# Recognizing a helical face on a phosphate ABC transporter substrate-binding protein

A helical face that mixes small, charged and aromatic side chains poses a problem of balance. A binder must bury enough surface to hold on while compensating the polar groups from which it strips water. The site considered here, on the phosphate ABC transporter substrate-binding protein of a Gammaproteobacteria bacterium, was such a face.

Target sequence: MFTASAKLLVAALLTAGCALARAADLYVICNAHVSLSPADVRDLFLGEKQFAGAVKLVPVDNGAAQTMFLGKVLQMNLAKYSTTWTKKSFRDGLNPPLVADSDAEALAMVKRTPGACSYVTTLAGVDVVVVSKQ

Starting minibinder, 64 residues: PEAIIRYTRMLIEIYNDFLEDEEAAAIERGEGEEGRREREEEAPGFLIFLLQLLARFIRDYLNQ

Co-folded model of the target and the binder:
């Protein structure tokens, strides 16, 4: 009886903890003419995908949400992400994404830059394509 | 000087991760000795690249 009750309590606490960790929404957004699947987002932000059709993609990081994006979408921390881009810079001459300071700045950059994609926690406005919600 | 120390530590971690990834990737791909030798030859160039980033960071830090 004690072992069964204890297992149920631990499972409930772990489940509740996971739910709280997922409470914040994260939206991956792109410029209006970008056609990008949710599966392609990883390749875009790791420098593995440069084009969607004829459109040159422009990844834009958002410092306000970067830790969340790296964890939820890329399953890596900032150190590993930085290593990845440093290797890309050395091997391929690719520049790492510019880093927006806020959701508002990231949204503005995506709206005005053809091919741009970024991520935000608060989605305001309508002139962008929402690729995924995490 | 704390910013310089933190940046240097980050570059050291990047170099170590580069070395580990090259060894693991060579084993995974079964590239043989020639492929492994080519990747190992990349490491000195990468180190020089990282030293150039560090030099640029220090220069910018002193000029701020």
């Amino acid at each position: 009886m004690f072992t069964a009750s204890a297992k149920l309590l631990v499972a409930a606490l772990l489940t509740a903890g996971c739910a709280l960790a997922r409470a914040a929404d994260l939206y991956v957004i792109c410029n209006a003419h970008v056609s990008l699947s949710p599966a392609d987002v990883r390749d875009l932000f790791l420098g593995e995908k440069q084009f969607a059709g004829a459109v040159k993609l422009v990844p834009v990081d958002n410092g306000a949400a970067q830790t969340m994006f790296l964890g939820k979408v890329l399953q890596m921390n900032l150190a590993k992400y930085s290593t990845t881009w440093t290797k890309k810079s050395f091997r391929d001459g690719l520049n790492p994404p510019l880093v927006a300071d806020s959701d508002a700045e990231a949204l503005a950059m995506v709206k005005r830059t053809p091919g741009a994609c970024s991520y935000v926690t608060t989605l305001a406005g309508v002139d962008v394509v929402v690729v995924s919600k995490q | 000087p704390e910013a310089i120390i933190r940046y240097t530590r980050m570059l050291i971690e990047i170099y170590n991760d580069f070395l580990e990834d090259e060894e693991a990737a060579a084993i995974e791909r079964g590239e043989g000795e020639e492929g492994r030798r080519e990747r190992e030859e990349e490491a000195p160039g990468f180190l020089i690249f990282l030293l150039q980033l560090l030099a640029r960071f220090i220069r910018d830090y002193l000029n701020q």

The site ran from Ala79 to Arg91 of the target. Each variant of the binder was compared with the working design, the best one up to that point. All structures and binding outcomes here are predictions, with no affinity measurements behind them.

## Design 1: Ile14→Leu + Phe46→Leu

Ile14, in the binder's first helix, lay against target Thr83 and Thr86, while Phe46, in the second, covered target Thr86, Lys87 and Phe90. The paired mutations were predicted to be severely damaging, and no reliable bound arrangement emerged. Leucine is also nonpolar, so shape or size probably mattered at one or both positions.

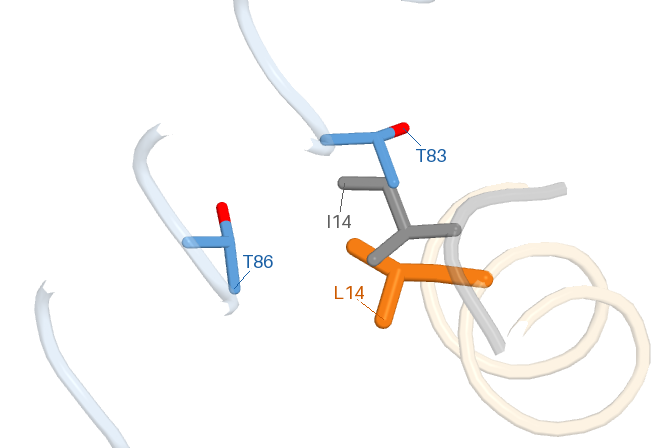
Ile14→Leu, with the old side chain in gray, the new one in orange and target Thr83 and Thr86 in blue. The close-ups each come from a single predicted structure, whose polar contacts are dashed; the text goes by what most predictions agree on, which may be fewer bonds.

## Design 2: Glu42→Met + Leu50→Gln

In the second helix, Glu42 touched target Phe90 and formed a salt bridge with Arg91, whereas Leu50 only grazed target Thr86. This design was less likely to bind, by the model, and could not be placed with confidence. Losing the charge pair was a plausible cause, although a polar residue at position 50 may also have contributed.

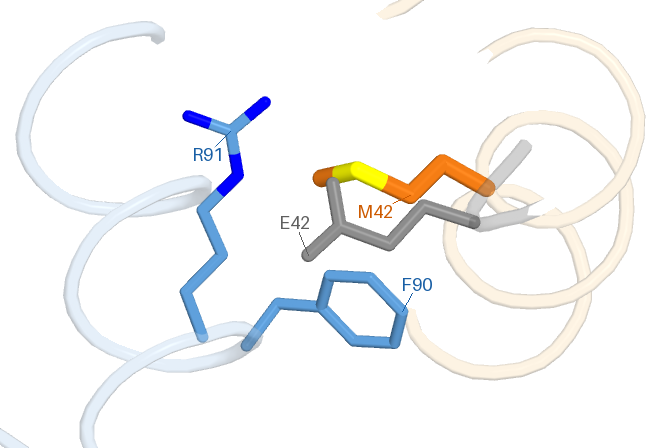
Glu42→Met beside target Phe90 and Arg91.

## Design 3: Phe49→Trp

Phe49, in the second helix, rested on target Ser89 and Phe90. Tryptophan there was computed to be unfavorable, and its contacts were uncertain. Since the side chain remained aromatic, the larger indole may simply have fitted the space less well.

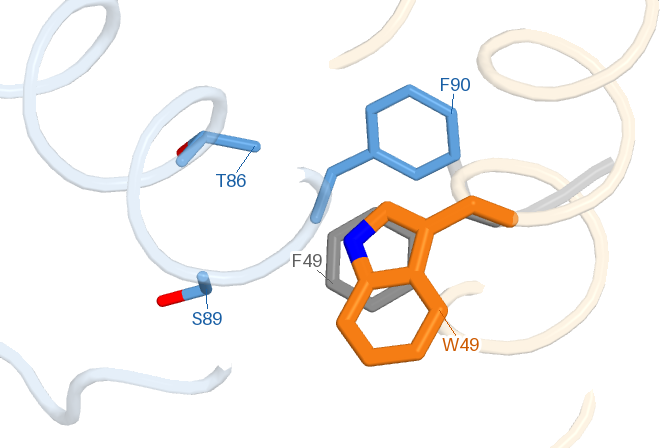
Phe49→Trp near target Thr86, Ser89 and Phe90.

## Design 4: Glu13→Tyr + Phe18→Glu

In the first helix, Glu13 brushed target Ala79 and Phe18 lay against target Lys87. By the model, the variant was far less likely to bind, and it had no dependable placement. Glutamate could in principle pair with lysine, but it cannot cover the lysine's methylene chain as a ring does. That loss may have mattered, though the effect of Tyr13 could not be separated from it.

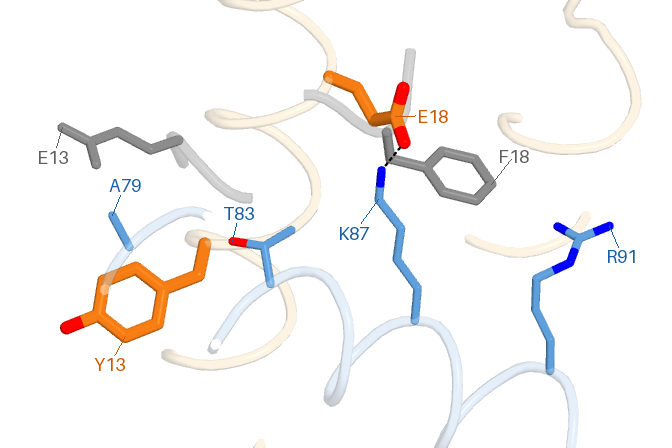
Glu13→Tyr + Phe18→Glu with target Ala79, Thr83, Lys87 and Arg91.

## Design 5: Glu2→Ala + Asp17→Gln

Glu2 had no persistent contact with the target, while Asp17, farther along the first helix, formed a salt bridge with target Lys80 and touched Thr83. The combination was predicted to be advantageous and became the working design.

Ala2 still found no steady partner, and Gln17 lay against target Lys80 and Thr83. Exposed salt bridges often yield little net energy, so a longer, neutral side chain may have offered contact at a lower desolvation cost. Neither mutation was tested alone.

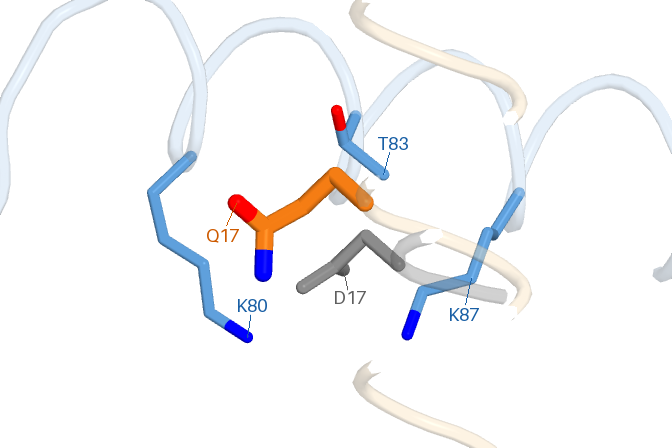
Asp17→Gln alongside target Lys80, Thr83 and Lys87.

## Design 6: Phe46→Tyr

The ring of Phe46 sat among target Thr86, Lys87 and Phe90. Adding a hydroxyl was computed to be strongly unfavorable. Tyr46 still touched Thr86 and Phe90 but lost Lys87, and binder Gln17 parted from target Lys80. The position probably had little room for an extra polar group, and accommodating it may have shifted the binder.

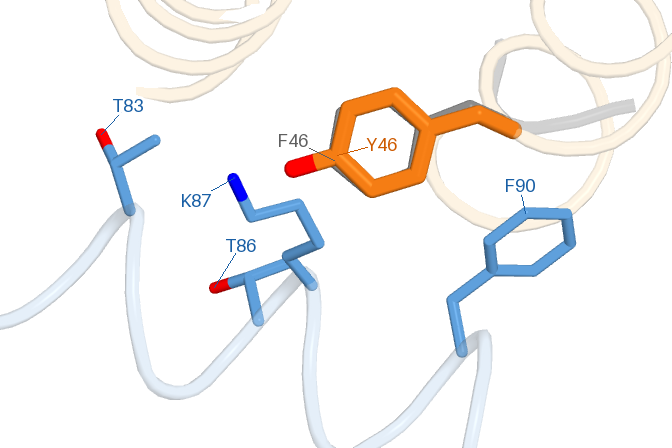
Phe46→Tyr among target Thr83, Thr86, Lys87 and Phe90.

## Design 7: Pro1→Ser + Asp21→Gln

Pro1, at the binder's amino terminus, had no steady target partner. Asp21, in the first helix, paired with target Lys80 and Lys87 in the working design. The variant was more likely to bind, by the model, and both mutations were carried forward.

Ser1 remained outside the interface, while Gln21 formed a hydrogen bond with target Lys87. Binder Glu22 gained a salt bridge to that lysine, and Gln17 lost contact with target Lys80. The rearranged polar network may have helped, but the gain could not be assigned to either mutation.

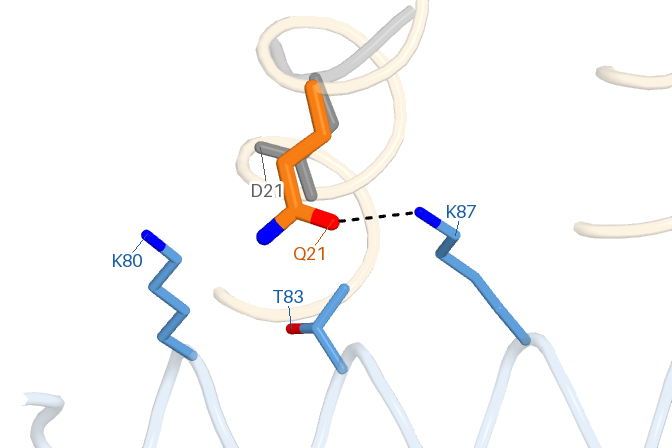
Asp21→Gln facing target Lys80, Thr83 and Lys87.

## Design 8: Gln17→Ser + Leu50→Trp

Gln17 leaned on target Thr83, and Leu50 just reached target Thr86. Replacing both was predicted to be very damaging and left the bound geometry unresolved. Serine may have been too short to maintain contact, or tryptophan too bulky for the edge of the interface.

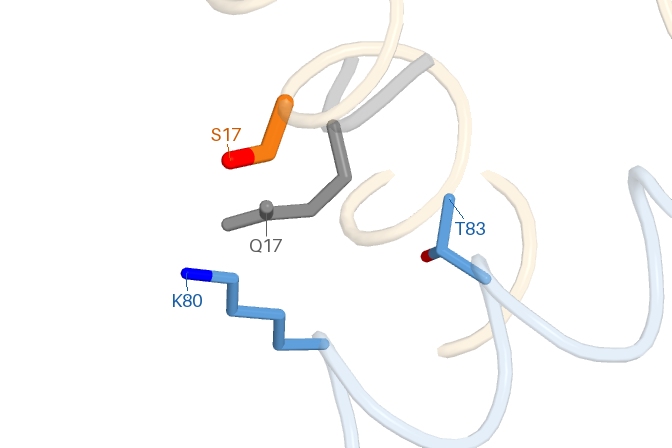
Gln17→Ser overlaid on the working design's pose, with target Lys80 and Thr83.

## Design 9: Phe46→Thr + Phe49→Asn

Both binder rings touched target Thr86 and Phe90, with Phe46 also reaching Lys87 and Phe49 reaching Ser89. The model made this design much less likely to bind and gave no trustworthy complex. Smaller polar side chains presumably could not replace the nonpolar surface around target Phe90.

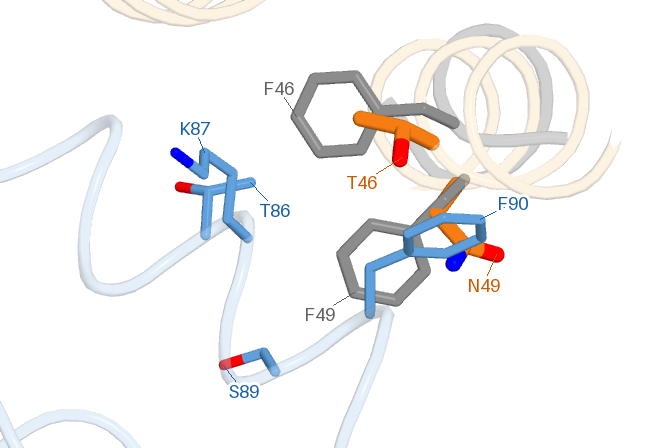
Phe46→Thr + Phe49→Asn overlaid on the working design's pose, with target Thr86, Lys87, Ser89 and Phe90.

## Design 10: Phe18→Tyr

Phe18 lay against target Lys87. Adding a hydroxyl to this ring was computed to be favorable, and Tyr18 entered the working design.

The tyrosine kept the lysine contact, and binder Gln17 gained one with target Ala79. No new hydrogen bond to the target appeared, so the contacts did not fully explain the gain. The contrast with position 46 suggested that this hydroxyl had more room or better access to water.

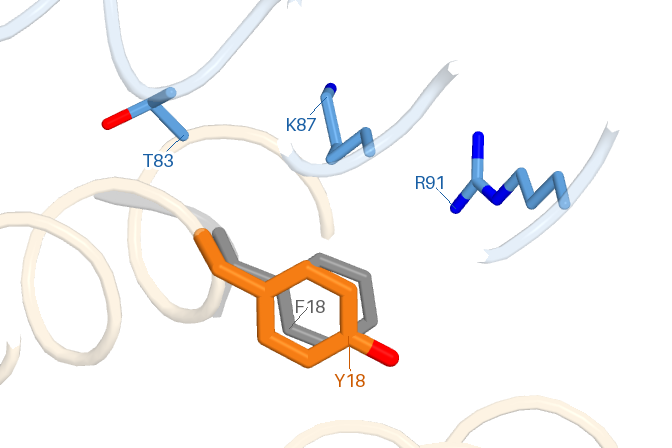
Phe18→Tyr near target Thr83, Lys87 and Arg91.

## Design 11: Gln17→Asn + Gln21→Tyr

Gln17 touched target Ala79 and Thr83, while Gln21 touched Thr83 and formed a hydrogen bond with Lys87. Together the mutations were computed to be highly unfavorable. Asn17 retained only Thr83, and Tyr21 lay against target Lys80 in place of the former partners. Shorter reach at position 17, the missing hydrogen bond at 21, or both may have been responsible.

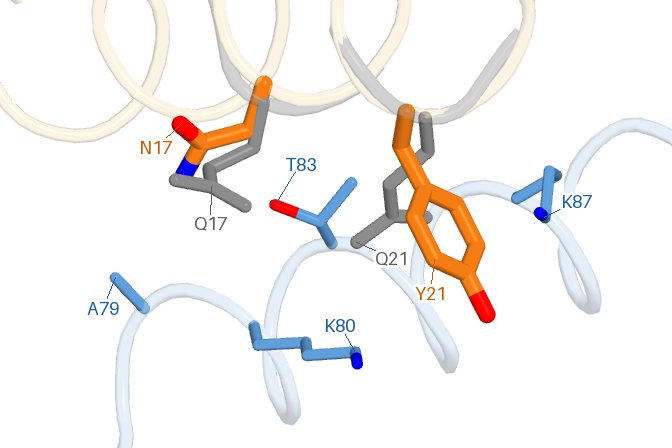
Gln17→Asn + Gln21→Tyr with target Ala79, Lys80, Thr83 and Lys87.

## Design 12: Glu22→Ala + Phe46→Leu

Glu22, in the first helix, formed salt bridges with target Lys87 and Arg91, and Phe46 covered target Thr86, Lys87 and Phe90. Binding became far less likely, by the model, with no well-defined complex. Alanine removed the charge, but Leu46 was also suspect because Design 1 had shared it and fared similarly.

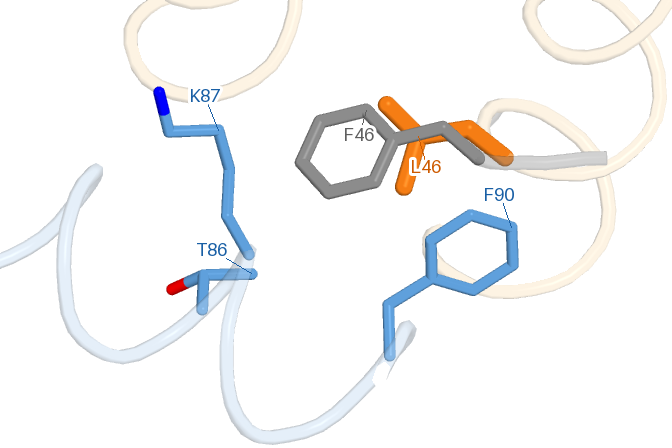
Phe46→Leu overlaid on the working design's pose, with target Thr86, Lys87 and Phe90.

## Design 13: Glu22→Pro + Leu53→Val

Glu22 paired with target Lys87 and Arg91, while Leu53, in the second helix, made only glancing contact with target Thr86. These mutations were predicted to be severely damaging, and new contacts could not be assigned. Proline lacks both a charge and a backbone NH, so it may have disturbed the helix as well as removing the salt bridges. The share due to Val53 was unknown.

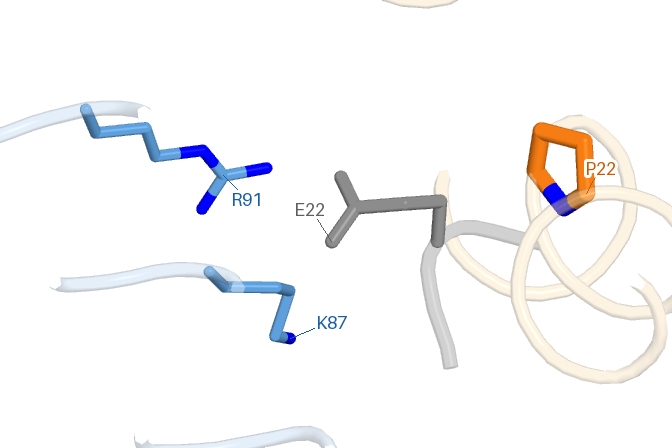
Glu22→Pro overlaid on the working design's pose, with target Lys87 and Arg91.

## Design 14: Phe46→Tyr + Leu53→Phe

Phe46 contacted target Thr86, Lys87 and Phe90, and Leu53 skimmed Thr86. The pair of mutations was computed to be strongly unfavorable, leaving the binder's placement in doubt. Tyr46 alone had been costly in Design 6 and could have accounted for this result, with Phe53 offering no evident rescue.

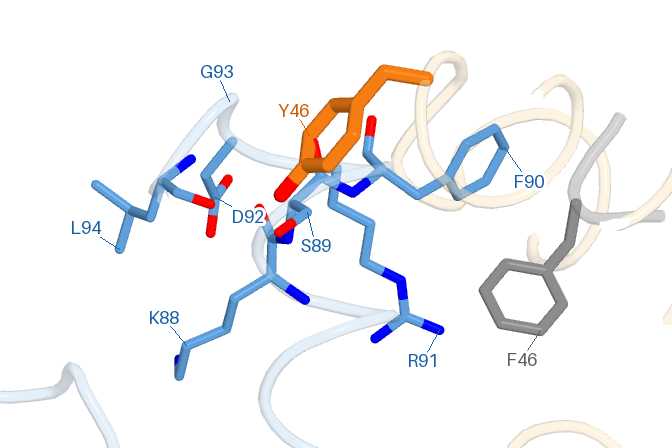
Phe46→Tyr overlaid on the working design's pose, with target Lys88 through Leu94, including Phe90 and Arg91.

## Design 15: Gln21→Asp + Ile27→Glu

Gln21 met target Thr83 and formed a hydrogen bond with Lys87, whereas Ile27, later in the first helix, had no lasting target contact. The mutations were predicted to be tolerated, with essentially no change, and the working design was retained.

Asp21 lay against target Lys80 and formed salt bridges with it and Lys87, while Glu27 found no steady partner. Binder Gln17 exchanged target Ala79 for Lys80. The charged and neutral arrangements seemed comparable here, which cautioned against crediting Gln21 alone for Design 7.

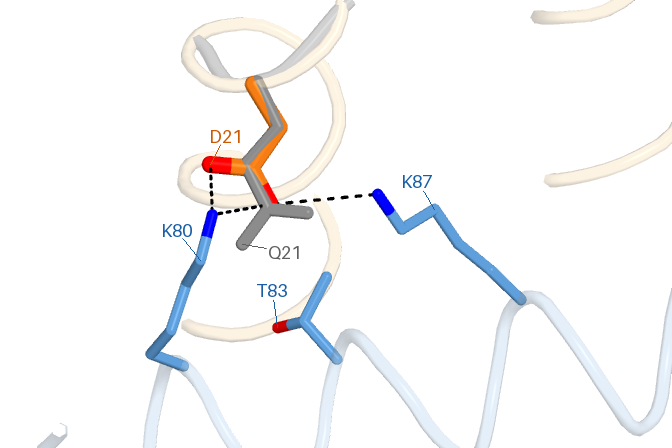
Gln21→Asp facing target Lys80, Thr83 and Lys87.

## Design 16: Ile14→Gln

Ile14 nestled against target Ser82, Thr83 and Thr86. With glutamine there, the design was much less likely to bind, by the model, and no credible pose emerged. Serine and threonine present carbon surfaces as well as hydroxyls, so this seemingly polar patch probably suited a branched hydrocarbon better than an amide.

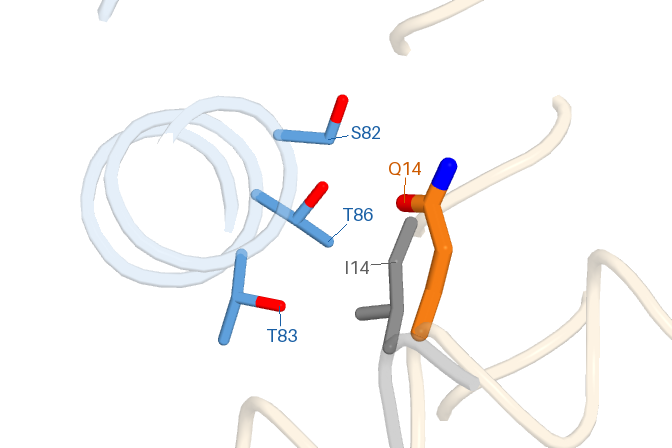
Ile14→Gln overlaid on the working design's pose, with target Ser82, Thr83 and Thr86.

## What the target favored

Design 10 was the best overall and, by the model, far more likely to bind than the start, with a confidently predicted interface. It carried Pro1→Ser + Glu2→Ala + Asp17→Gln + Phe18→Tyr + Asp21→Gln.

Final sequence: SAAIIRYTRMLIEIYNQYLEQEEAAAIERGEGEEGRREREEEAPGFLIFLLQLLARFIRDYLNQ

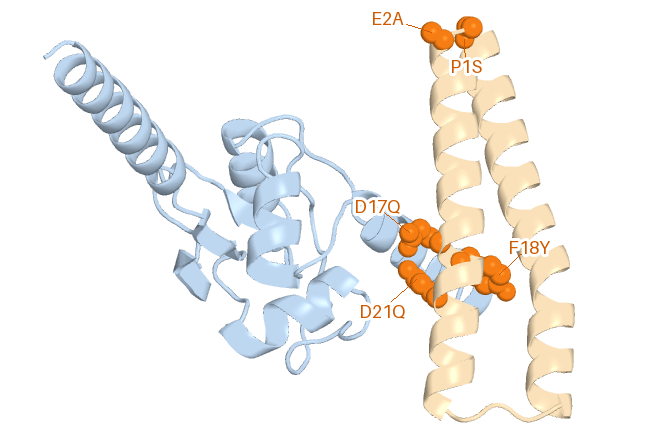
The whole final complex, with the target in pale blue, the binder in pale orange and side chains that differ from the start as orange spheres.

The predictions favored a closely fitted nonpolar center, with binder Ile14 against target Ser82, Thr83 and Thr86, and binder Phe46 and Phe49 against target Thr86 and Phe90. Around it they favored Tyr18 on target Lys87, and glutamine at position 17 within reach of target Ala79 and Thr83. Either glutamine or aspartate at position 21 could engage Lys87. Binder Glu22 and Glu42 complemented target Arg91 and appeared worth keeping, although neither was replaced in isolation.

The clearest changes to avoid, each computed to be unfavorable on its own, were glutamine at position 14, tyrosine at 46 and tryptophan at 49. Every design that gave up Phe46 was predicted to be far less likely to bind. The predictions thus favored preserving the size and shape of the central nonpolar side chains while adjusting the rim near the target's lysines.